Target, protein DsrB from Rouxiella badensis (possibly a single domain of it): MGQIMKVNDLVTVKTDGGVRREGTVLEVETFYEGVMYLVALEDYPAGIWFFNESQSKDGTFVEPRDA

Starting antibody Fv, heavy (HC) and light (LC) variable domains: VH: QVQLPESGPRLVKPSETLSLTCSVSGESINSIFYQWTWIRQHPGKGLEWIGNINRRGYTVYSPSLKTRLTISIDTSKNQFYLRLNSATAADTAVYYCARARQILEGGVMSYAIMDVWGQGTTVTVSS VL: DIVMTQSPLSLPVTPGEPASISCRSSQSLLDDIVDTSLDWYLQKPGQSPQLLIYLISSRYSGVPDRFSGSGSGTYFTLKISRVEAEDVGVYYCMQSLKGLLTFGQGTKVEIK

Modelled complex:
């Protein structure tokens, strides 16, 4: 089940290689199908949007850091 | 129909600030699916990206212009703006605004495809 | 900055014949988070640019299937299988790695 993160939360994001990267939530937008997070990364300081689907099976794109 | 007319003074004196407005019609500028873009084209030359801004005011600027450049957005007026300080003759160009669409692919949205463009406005920097 | 280099810069064509434009980046466009975004734009005479191809090979809505894109890494190609008179103009590739956009210098396609 997805928890809803908030603006300024420290998070990790999924990458192609399976190594998660650290980031900070800039925006949160809730949809019926899931939650969109704009997450700032070192090389993307304006952020990248990630979509955490409500029915995700394993591993979501955005997860809390140091849960 | 989404339209992005550019407006502002067509003649700017050297050392002054070049200021342009892009007025977005046909849709709300306040969308997570878009970034808003300025591009210019010098006489007889190719396209040069200036910068992007999202609905919350987060900007990404071309490194070559960053020190003189401010892009801002006013969602209540459905407009975004270009300010380029300390203008020189080298800033003479046609200036375009554009909608940079973000595409959600595999849970990630970061593409910047410019699928709608303004008609362009010519700005001349001359004494 | 990533430099995008197009070849050729001028491409005179005969209608009905194929055309090919290449675009080379000064570094790899691969990223660990986002798919490679290499796009092609056409600026017809007297008009604003228009999107043709995005994500290397995806045709934008309304773009004829005679246009195709391909490539990977640092080398990319736009092909027109049969050039028509309406295809004249300047073609630009563009990359957007790390949210920093750069265009190629343009390829002017014209009827000879």
């Amino acid at each position: 089940m997805g928890q809803i993160m908030k603006v300024n939360d420290l998070v990790t994001v999924k990458t192609d290689g399976g190594v998660r990267r650290e980031g900070t939530v800039l925006e949160v937008e809730t949809f019926y199908e899931g939650v969109m997070y704009l997450v700032a990364l070192e090389d993307y300081p304006a952020g990248i949007w990630f979509f955490n689907e409500s029915q995700s099976k394993d591993g979501t794109f955005v997860e809390p850091r140091d849960a | 129909q989404v339209q992005l007319p550019e407006s502002g003074p067509r003649l700017v004196k050297p050392s002054e600030t070049l200021s342009l407005t892009c007025s977005v019609s046909g849709e709300s500028i306040n969308s997570i699916f878009y970034q808003w873009t300025w591009i210019r084209q010098h006489p007889g030359k190719g396209l040069e990206w200036i910068g992007n801004i999202n609905r919350r005011g987060y900007t990404v600027y071309s490194p070559s212009l960053k020190t003189r450049l401010t892009i801002s957005i006013d969602t209540s007026k459905n407009q975004f703006y270009l300010r380029l300080n300390s203008a020189t003759a080298a800033d003479t160009a046609v200036y375009y605004c554009a909608r940079a669409r973000q595409i959600l692919e595999g849970g990630v949205m970061s593409y910047a495809i410019m699928d709608v463009w303004g008609q362009g406005t010519t700005v001349t920097v001359s004494s | 900055d990533i430099v995008m280099t197009q070849s050729p810069l001028s491409l005179p064509v005969t209608p009905g014949e194929p055309a090919s434009i290449s675009c080379r980046s000064s570094q790899s466009l691969l990223d660990d988070i986002v798919d490679t975004s290499l796009d092609w734009y056409l600026q017809k005479p007297g008009q604003s640019p228009q999107l043709l191809i995005y994500l290397i090979s995806s045709r934008y809505s309304g773009v004829p299937d005679r246009f195709s894109g391909s490539g990977s890494g640092t080398y990319f190609t736009l092909k027109i299988s049969r050039v028509e008179a309406e295809d004249v103009g300047v073609y630009y590739c563009m990359q957007s790695l790390k949210g920093l956009l750069t265009f190629g210098q343009g390829t002017k396609v014209e009827i000879k």

The site is a hydrophobic patch around the strand carrying Ile48, Trp49, Phe50 and Phe51, flanked by Glu27 and Glu29 on the HC side and by Arg21, Asp43 and Tyr44 on the LC side. CDR-H3 pairs its backbone with that strand, CDR-H2 arginines meet the glutamates, and CDR-L1 and CDR-L3 cover the other flank. Antibody residues carry HC or LC and are numbered sequentially along each chain; all others are the target's. Every structure and outcome here is a computed prediction, untested by experiment.

## Round 1: HC 54 and 106

With serine in place of HC Asn54 and phenylalanine in place of HC Gly106, predicted binding parallels the starting sequence, which remains the parent. The asparagine only grazes Glu27 and Leu38, so serine has little to lose. The new ring, like the glycine, merely brushes Phe61.

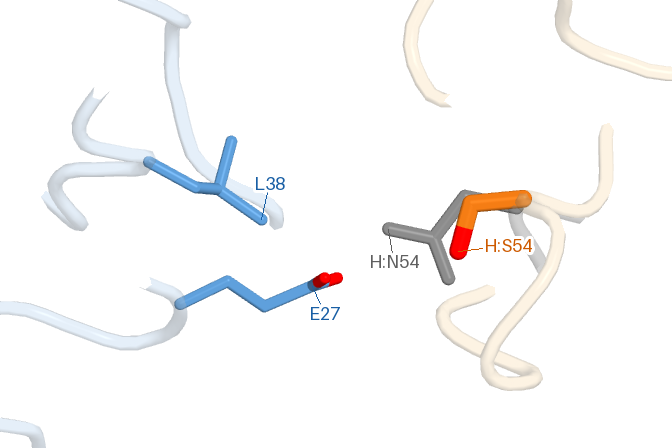
Serine in place of HC Asn54 near Glu27 and Leu38, with the old side chain gray, the new one orange and target residues blue. Here and below, any dashes link polar atoms that lie close in one sampled model; the text goes by what most predictions agree on, which may be fewer bonds.

## Round 2: HC 108 and LC 99

For isoleucine in place of HC Val108 and glutamine in place of LC Gly99, the computed binding verdict is favorable. Isoleucine rests on Phe50 and Phe61, as valine does. In CDR-L3, glycine hardly reaches Tyr44, whereas glutamine packs against it and hydrogen-bonds to the Gly47 backbone, making it the likelier contributor. HC Asn54 also gains a hydrogen bond to Glu27. Both substitutions enter the parent sequence.

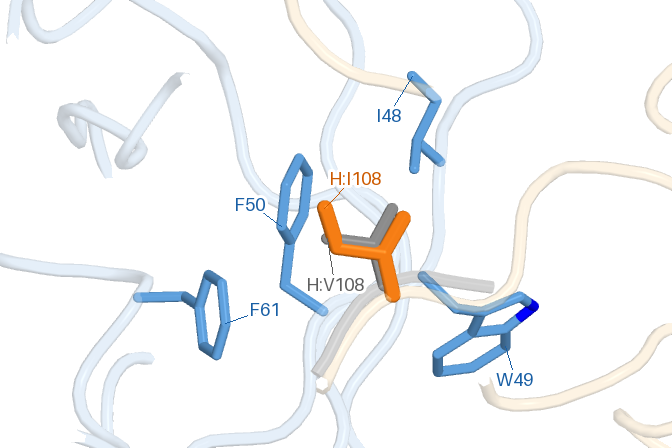
Isoleucine in place of HC Val108, with Ile48, Trp49, Phe50 and Phe61.

## Round 3: HC 106 and LC 98

With proline in place of HC Gly106 and glutamate in place of LC Lys98, predicted affinity falls steeply. Glutamate keeps lysine's packing on Tyr44, but the salt bridge to Asp43 becomes a meeting of like charges, a plausible cause. Proline still just skims Phe61, though it could strain CDR-H3, and HC Asn54 loses its bond to Glu27. Neither substitution is kept.

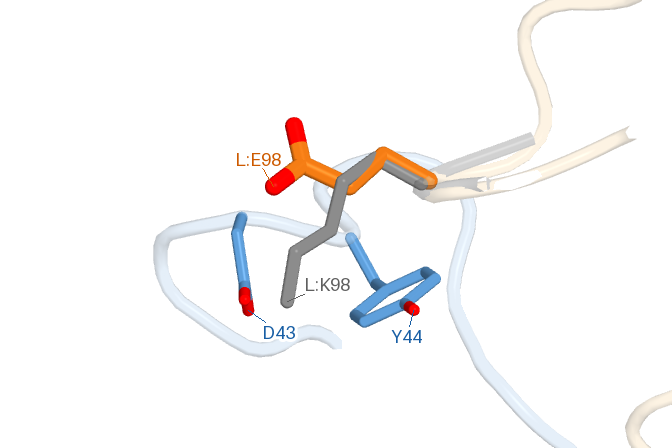
Glutamate in place of LC Lys98, with Asp43 and Tyr44.

## Round 4: HC 106 and 110

The variant with serine in place of HC Gly106 and glutamate in place of HC Ser110 is predicted to match the parent sequence, which stands. Before and after, HC 106 only brushes Phe61 and HC 110 has no lasting contact, so even a new charge finds nothing to engage.

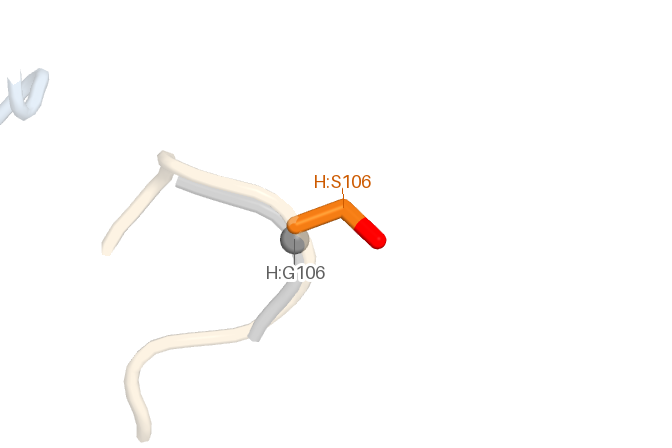
Serine in place of HC Gly106, with no target residue near enough to draw.

## Round 5: HC 54 and 58

Looking at glutamine in place of HC Asn54 and isoleucine in place of HC Tyr58, the modelled binding verdict is favorable. The longer amide trades a hydrogen bond with Glu27 for one with the Ala46 backbone. Tyrosine lies against Leu26 and Leu38, while isoleucine packs on Ala46. CDR-H2 thus converges on the loop preceding the central strand, and the two substitutions may cooperate. Both are carried forward.

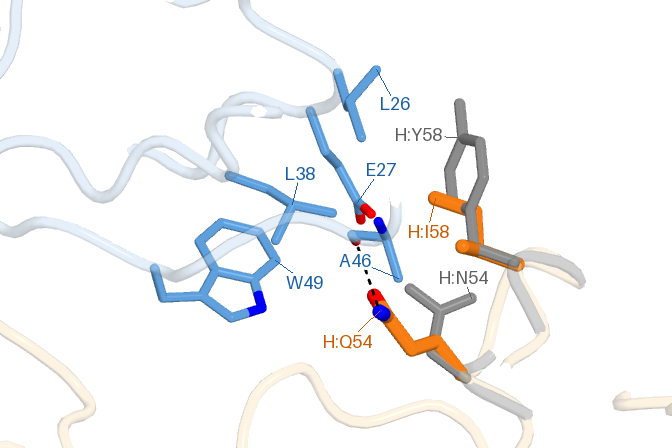
Isoleucine in place of HC Tyr58 and glutamine in place of HC Asn54, with Leu26, Glu27, Leu38, Ala46 and Trp49.

## Round 6: HC 58 and 108

With leucine in place of HC Ile58 and valine in place of HC Ile108, predicted affinity holds steady, and the parent sequence stays. Leucine only grazes Leu26, Leu38 and Ala46, so isoleucine's firmer packing on Ala46 seems dispensable. Valine still covers Phe50 and Phe61, which points again to LC Gln99 as the source of round 2's gain.

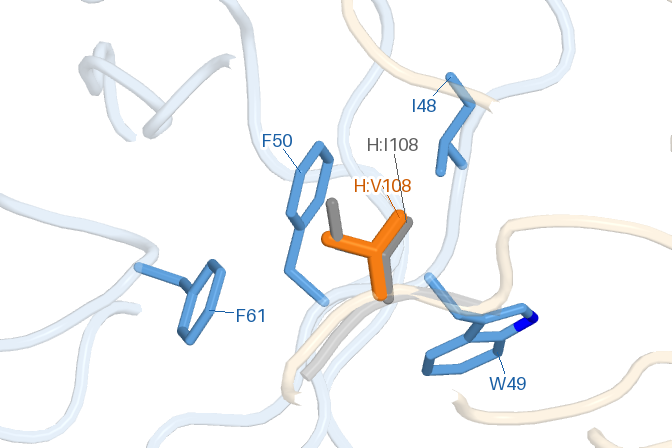
Valine in place of HC Ile108, with Ile48, Trp49, Phe50 and Phe61.

## Round 7: HC 104 and LC 33

With methionine in place of HC Leu104 and valine in place of LC Ile33, modelled binding parallels the parent sequence. Methionine inherits leucine's packing on Met36 and Phe51. Valine keeps Thr15 but exchanges Arg21, Ile48 and Phe50 for Leu41, Tyr44 and a backbone hydrogen bond to Asp16, apparently an even trade. Neither is adopted.

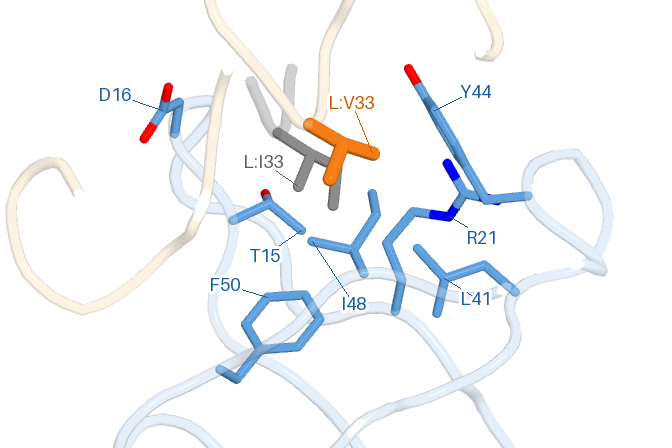
Valine in place of LC Ile33, with Thr15, Asp16, Arg21, Leu41, Tyr44, Ile48 and Phe50.

## Round 8: HC 102 and 103

For leucine in place of HC Gln102 and histidine in place of HC Ile103, the predicted binding verdict is neutral, leaving the parent sequence unchanged. HC 102 skims Trp49 whether polar or hydrophobic, and neither residue at HC 103 holds a contact. This stretch of CDR-H3 appears peripheral.

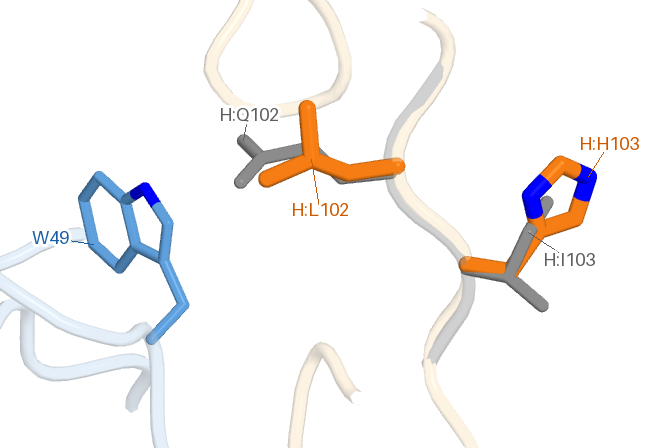
Leucine in place of HC Gln102 and histidine in place of HC Ile103, with Trp49.

## Round 9: HC 56 and 107

With asparagine in place of HC Arg56 and alanine in place of HC Gly107, computed affinity is about level. The salt bridge to Glu27 becomes a hydrogen bond. Alanine preserves the backbone bond to Phe51 and adds packing on Phe51 and Phe61, while HC Ile108 lets go of Phe61. Gains and losses may cancel, and the parent sequence stands.

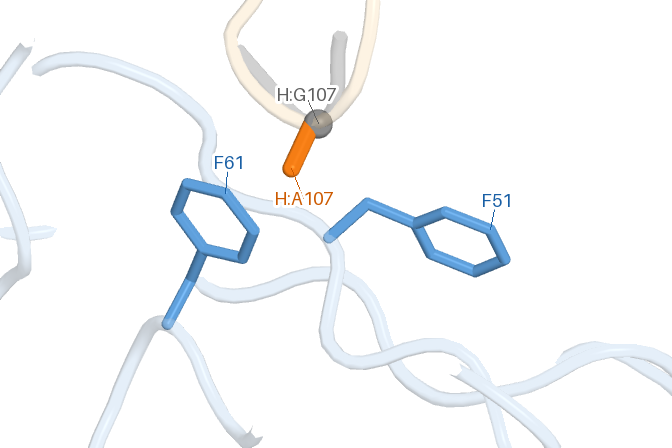
Alanine in place of HC Gly107, with Phe51 and Phe61.

## Round 10: HC 108 and 109

The variant with threonine in place of HC Ile108 and valine in place of HC Met109 is predicted to underperform the parent sequence. The more polar threonine keeps Phe50 but loses Phe61. Methionine packs on Met36 and Trp49 and pairs with the Trp49 backbone; the shorter valine only grazes Ile48 and Trp49. Both substitutions loosen the hydrophobic center, so either could be responsible, and both are dropped.

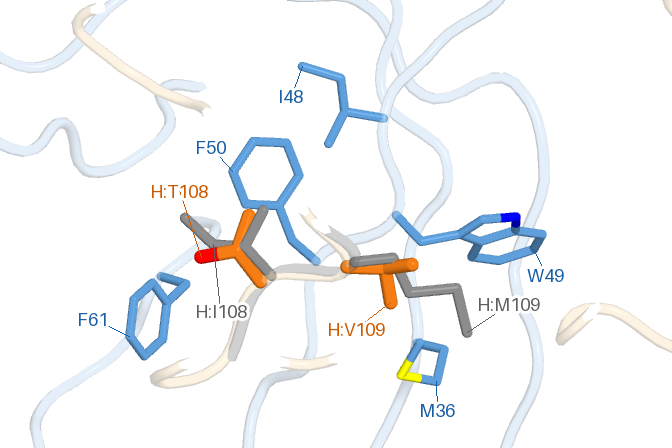
Threonine in place of HC Ile108 and valine in place of HC Met109, with Met36, Ile48, Trp49, Phe50 and Phe61.

## Round 11: HC 107 and LC 33

Looking at serine in place of HC Gly107 and glycine in place of LC Ile33, the computed binding verdict is strongly unfavorable. Glycine forfeits the packing on Thr15, Arg21, Ile48 and Phe50. Serine loses the backbone bond to Phe51 and merely brushes Asp16. The whole pose shifts, and new hydrogen bonds from HC Ile32 and HC Gln35 evidently do not compensate. Since alanine fits at HC 107, I suspect the missing LC side chain more. The parent sequence is retained.

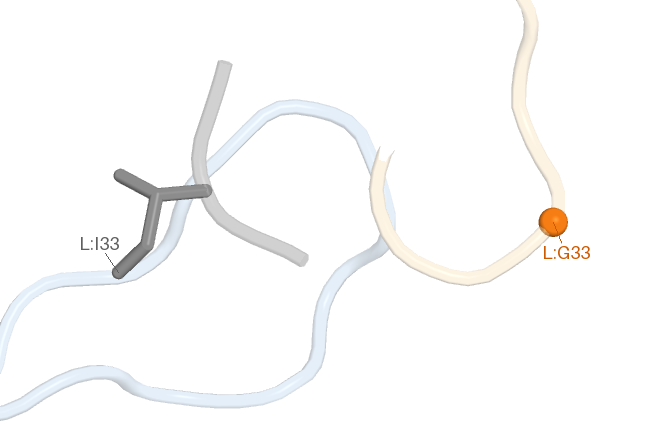
Glycine in place of LC Ile33, with the old binder laid onto the new pose and no target residue near enough to draw.

## Round 12: HC 58 and 107

With phenylalanine in place of HC Ile58 and isoleucine in place of HC Gly107, predicted affinity drops sharply, and the pair is discarded. Phenylalanine leaves Ala46 for Leu26. HC 107 loses its bond to Phe51 and all steady contact, while HC Ile108 loses Phe61 and LC Ile33 loses Phe50. A β-branched side chain may fit poorly where the backbones pair, though the aromatic could share the blame.

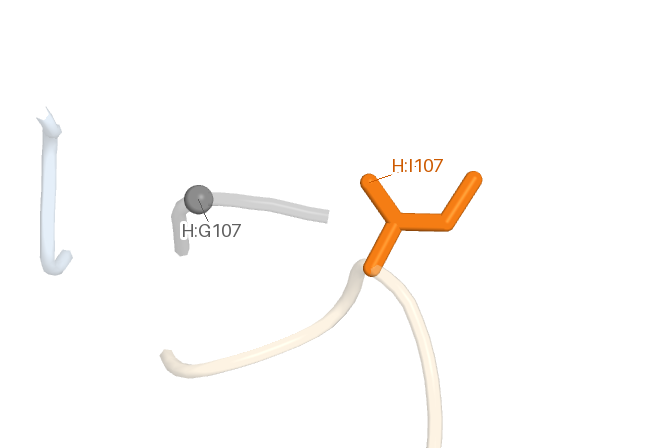
Isoleucine in place of HC Gly107, with the old binder laid onto the new pose and no target residue near enough to draw.

## Round 13: HC 56 and 107

With lysine in place of HC Arg56 and glutamine in place of HC Gly107, predicted binding matches the parent sequence, which stays. Lysine packs on Glu27 without arginine's salt bridge. Glutamine keeps the backbone pairing with Phe51, bonds to that backbone through its side chain too, and lies against Phe51, Glu53 and Phe61. Size alone therefore seems no obstacle at HC 107.

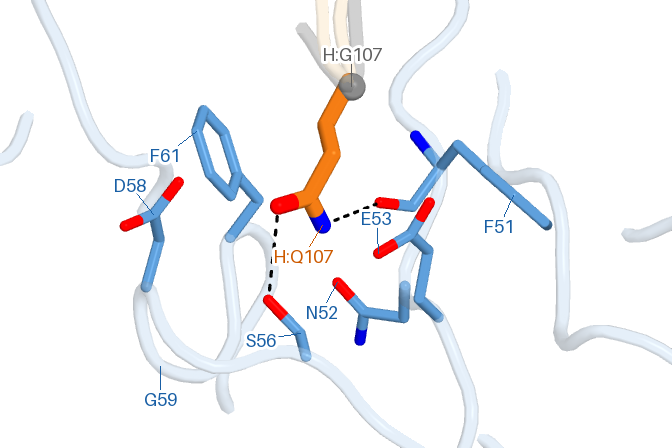
Glutamine in place of HC Gly107, with Phe51, Asn52, Glu53, Ser56, Asp58, Gly59 and Phe61.

## Round 14: HC 32 and LC 99

For proline in place of HC Ile32 and glycine in place of LC Gln99, the modelled binding verdict is strongly unfavorable. In CDR-H1, proline keeps Glu29 and Trp49 but gives up Phe31 and Met36, which HC Phe33 takes over. Glycine surrenders the packing on Tyr44 and the bond to Gly47. This fits a useful role for the glutamine, although proline may contribute to the loss. Neither is kept.

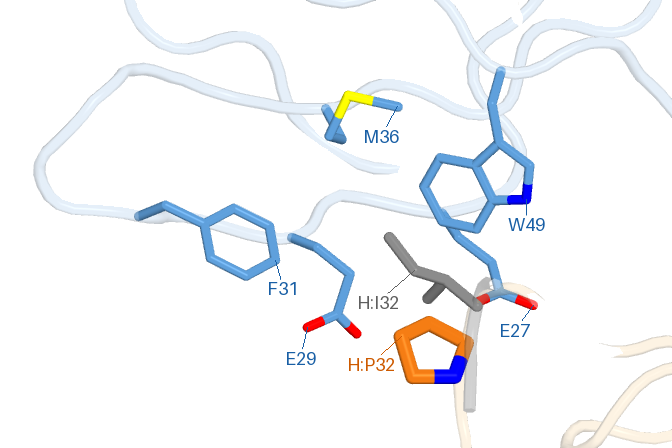
Proline in place of HC Ile32, with Glu27, Glu29, Phe31, Met36 and Trp49.

## Round 15: HC 55 and LC 33

With tyrosine in place of HC Arg55 and proline in place of LC Ile33, computed affinity falls. Tyrosine replaces salt bridges to Glu27 and Glu29 with a hydrogen bond to Glu29 and packing on Glu29 and Trp49, while HC Arg56 picks up a bridge to Glu29. Proline abandons isoleucine's packing, just grazing Asp16 and Gly17, and LC Asp32 loses its salt bridge to Arg21. Either substitution could explain the decline, and the parent sequence stands.

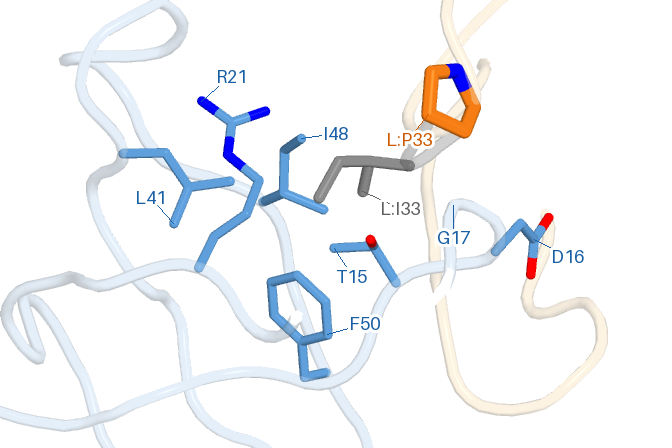
Proline in place of LC Ile33, with Thr15, Asp16, Gly17, Arg21, Leu41, Ile48 and Phe50.

## Round 16: LC 33 and 34

The variant with leucine in place of LC Ile33 and asparagine in place of LC Val34 is predicted to bind much like the parent sequence, and is not adopted. Leucine holds Thr15 and Phe50, swapping Arg21 and Ile48 for Leu41 and Tyr44. LC 34 is marginal with either residue. As with valine at LC 33, a branched aliphatic side chain seems to suffice.

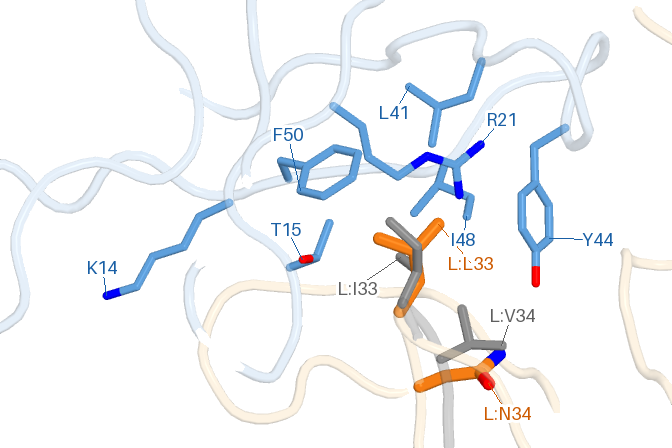
Leucine in place of LC Ile33 and asparagine in place of LC Val34, with Lys14, Thr15, Arg21, Leu41, Tyr44, Ile48 and Phe50.

## What DsrB wants from a binder

The best design is that of round 5, carrying HC Gln54, HC Ile58, HC Ile108 and LC Gln99. It is predicted to bind better than the start, with a confidently modelled interface.

Final sequence: VH: QVQLPESGPRLVKPSETLSLTCSVSGESINSIFYQWTWIRQHPGKGLEWIGNIQRRGITVYSPSLKTRLTISIDTSKNQFYLRLNSATAADTAVYYCARARQILEGGIMSYAIMDVWGQGTTVTVSS VL: DIVMTQSPLSLPVTPGEPASISCRSSQSLLDDIVDTSLDWYLQKPGQSPQLLIYLISSRYSGVPDRFSGSGSGTYFTLKISRVEAEDVGVYYCMQSLKQLLTFGQGTKVEIK

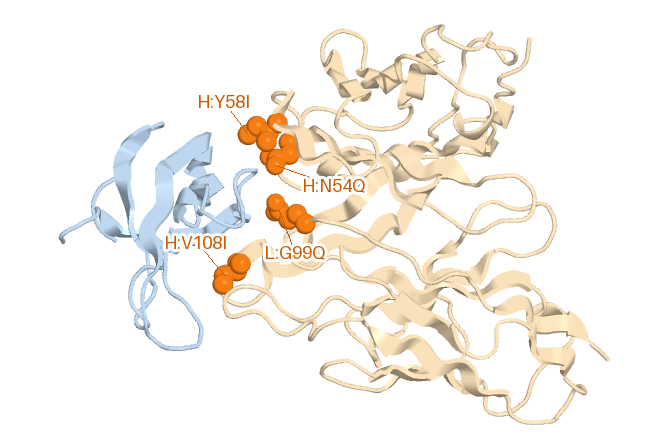
The final complex, with the target pale blue, the binder pale orange and side chains that differ from the start as orange spheres.

The predictions favor a hydrophobic center held by backbone pairing: isoleucine or valine at HC 108 over Phe50 and Phe61, methionine at HC 109 and isoleucine at HC 32 over Met36 and Trp49, and leucine or methionine at HC 104. HC 107 should keep its bond to Phe51, as glycine, alanine and glutamine do, and LC 33 suits isoleucine, leucine or valine.

On the flanks, they favor glutamines at HC 54 and LC 99 reaching the backbone of Ala46 and Gly47, an aliphatic residue at HC 58, and complementary charges: HC Arg55 for Glu27 and Glu29, LC Asp32 for Arg21, and LC Lys98 for Asp43. HC 56, 102, 103 and 110 look more permissive.

Because substitutions come in pairs, the cautions are inferences. The predictions argue against an acid facing Asp43, glycine or proline at LC 33, proline at HC 32, shortening HC Met109, and anything that unpairs CDR-H3 from the Trp49–Phe51 strand.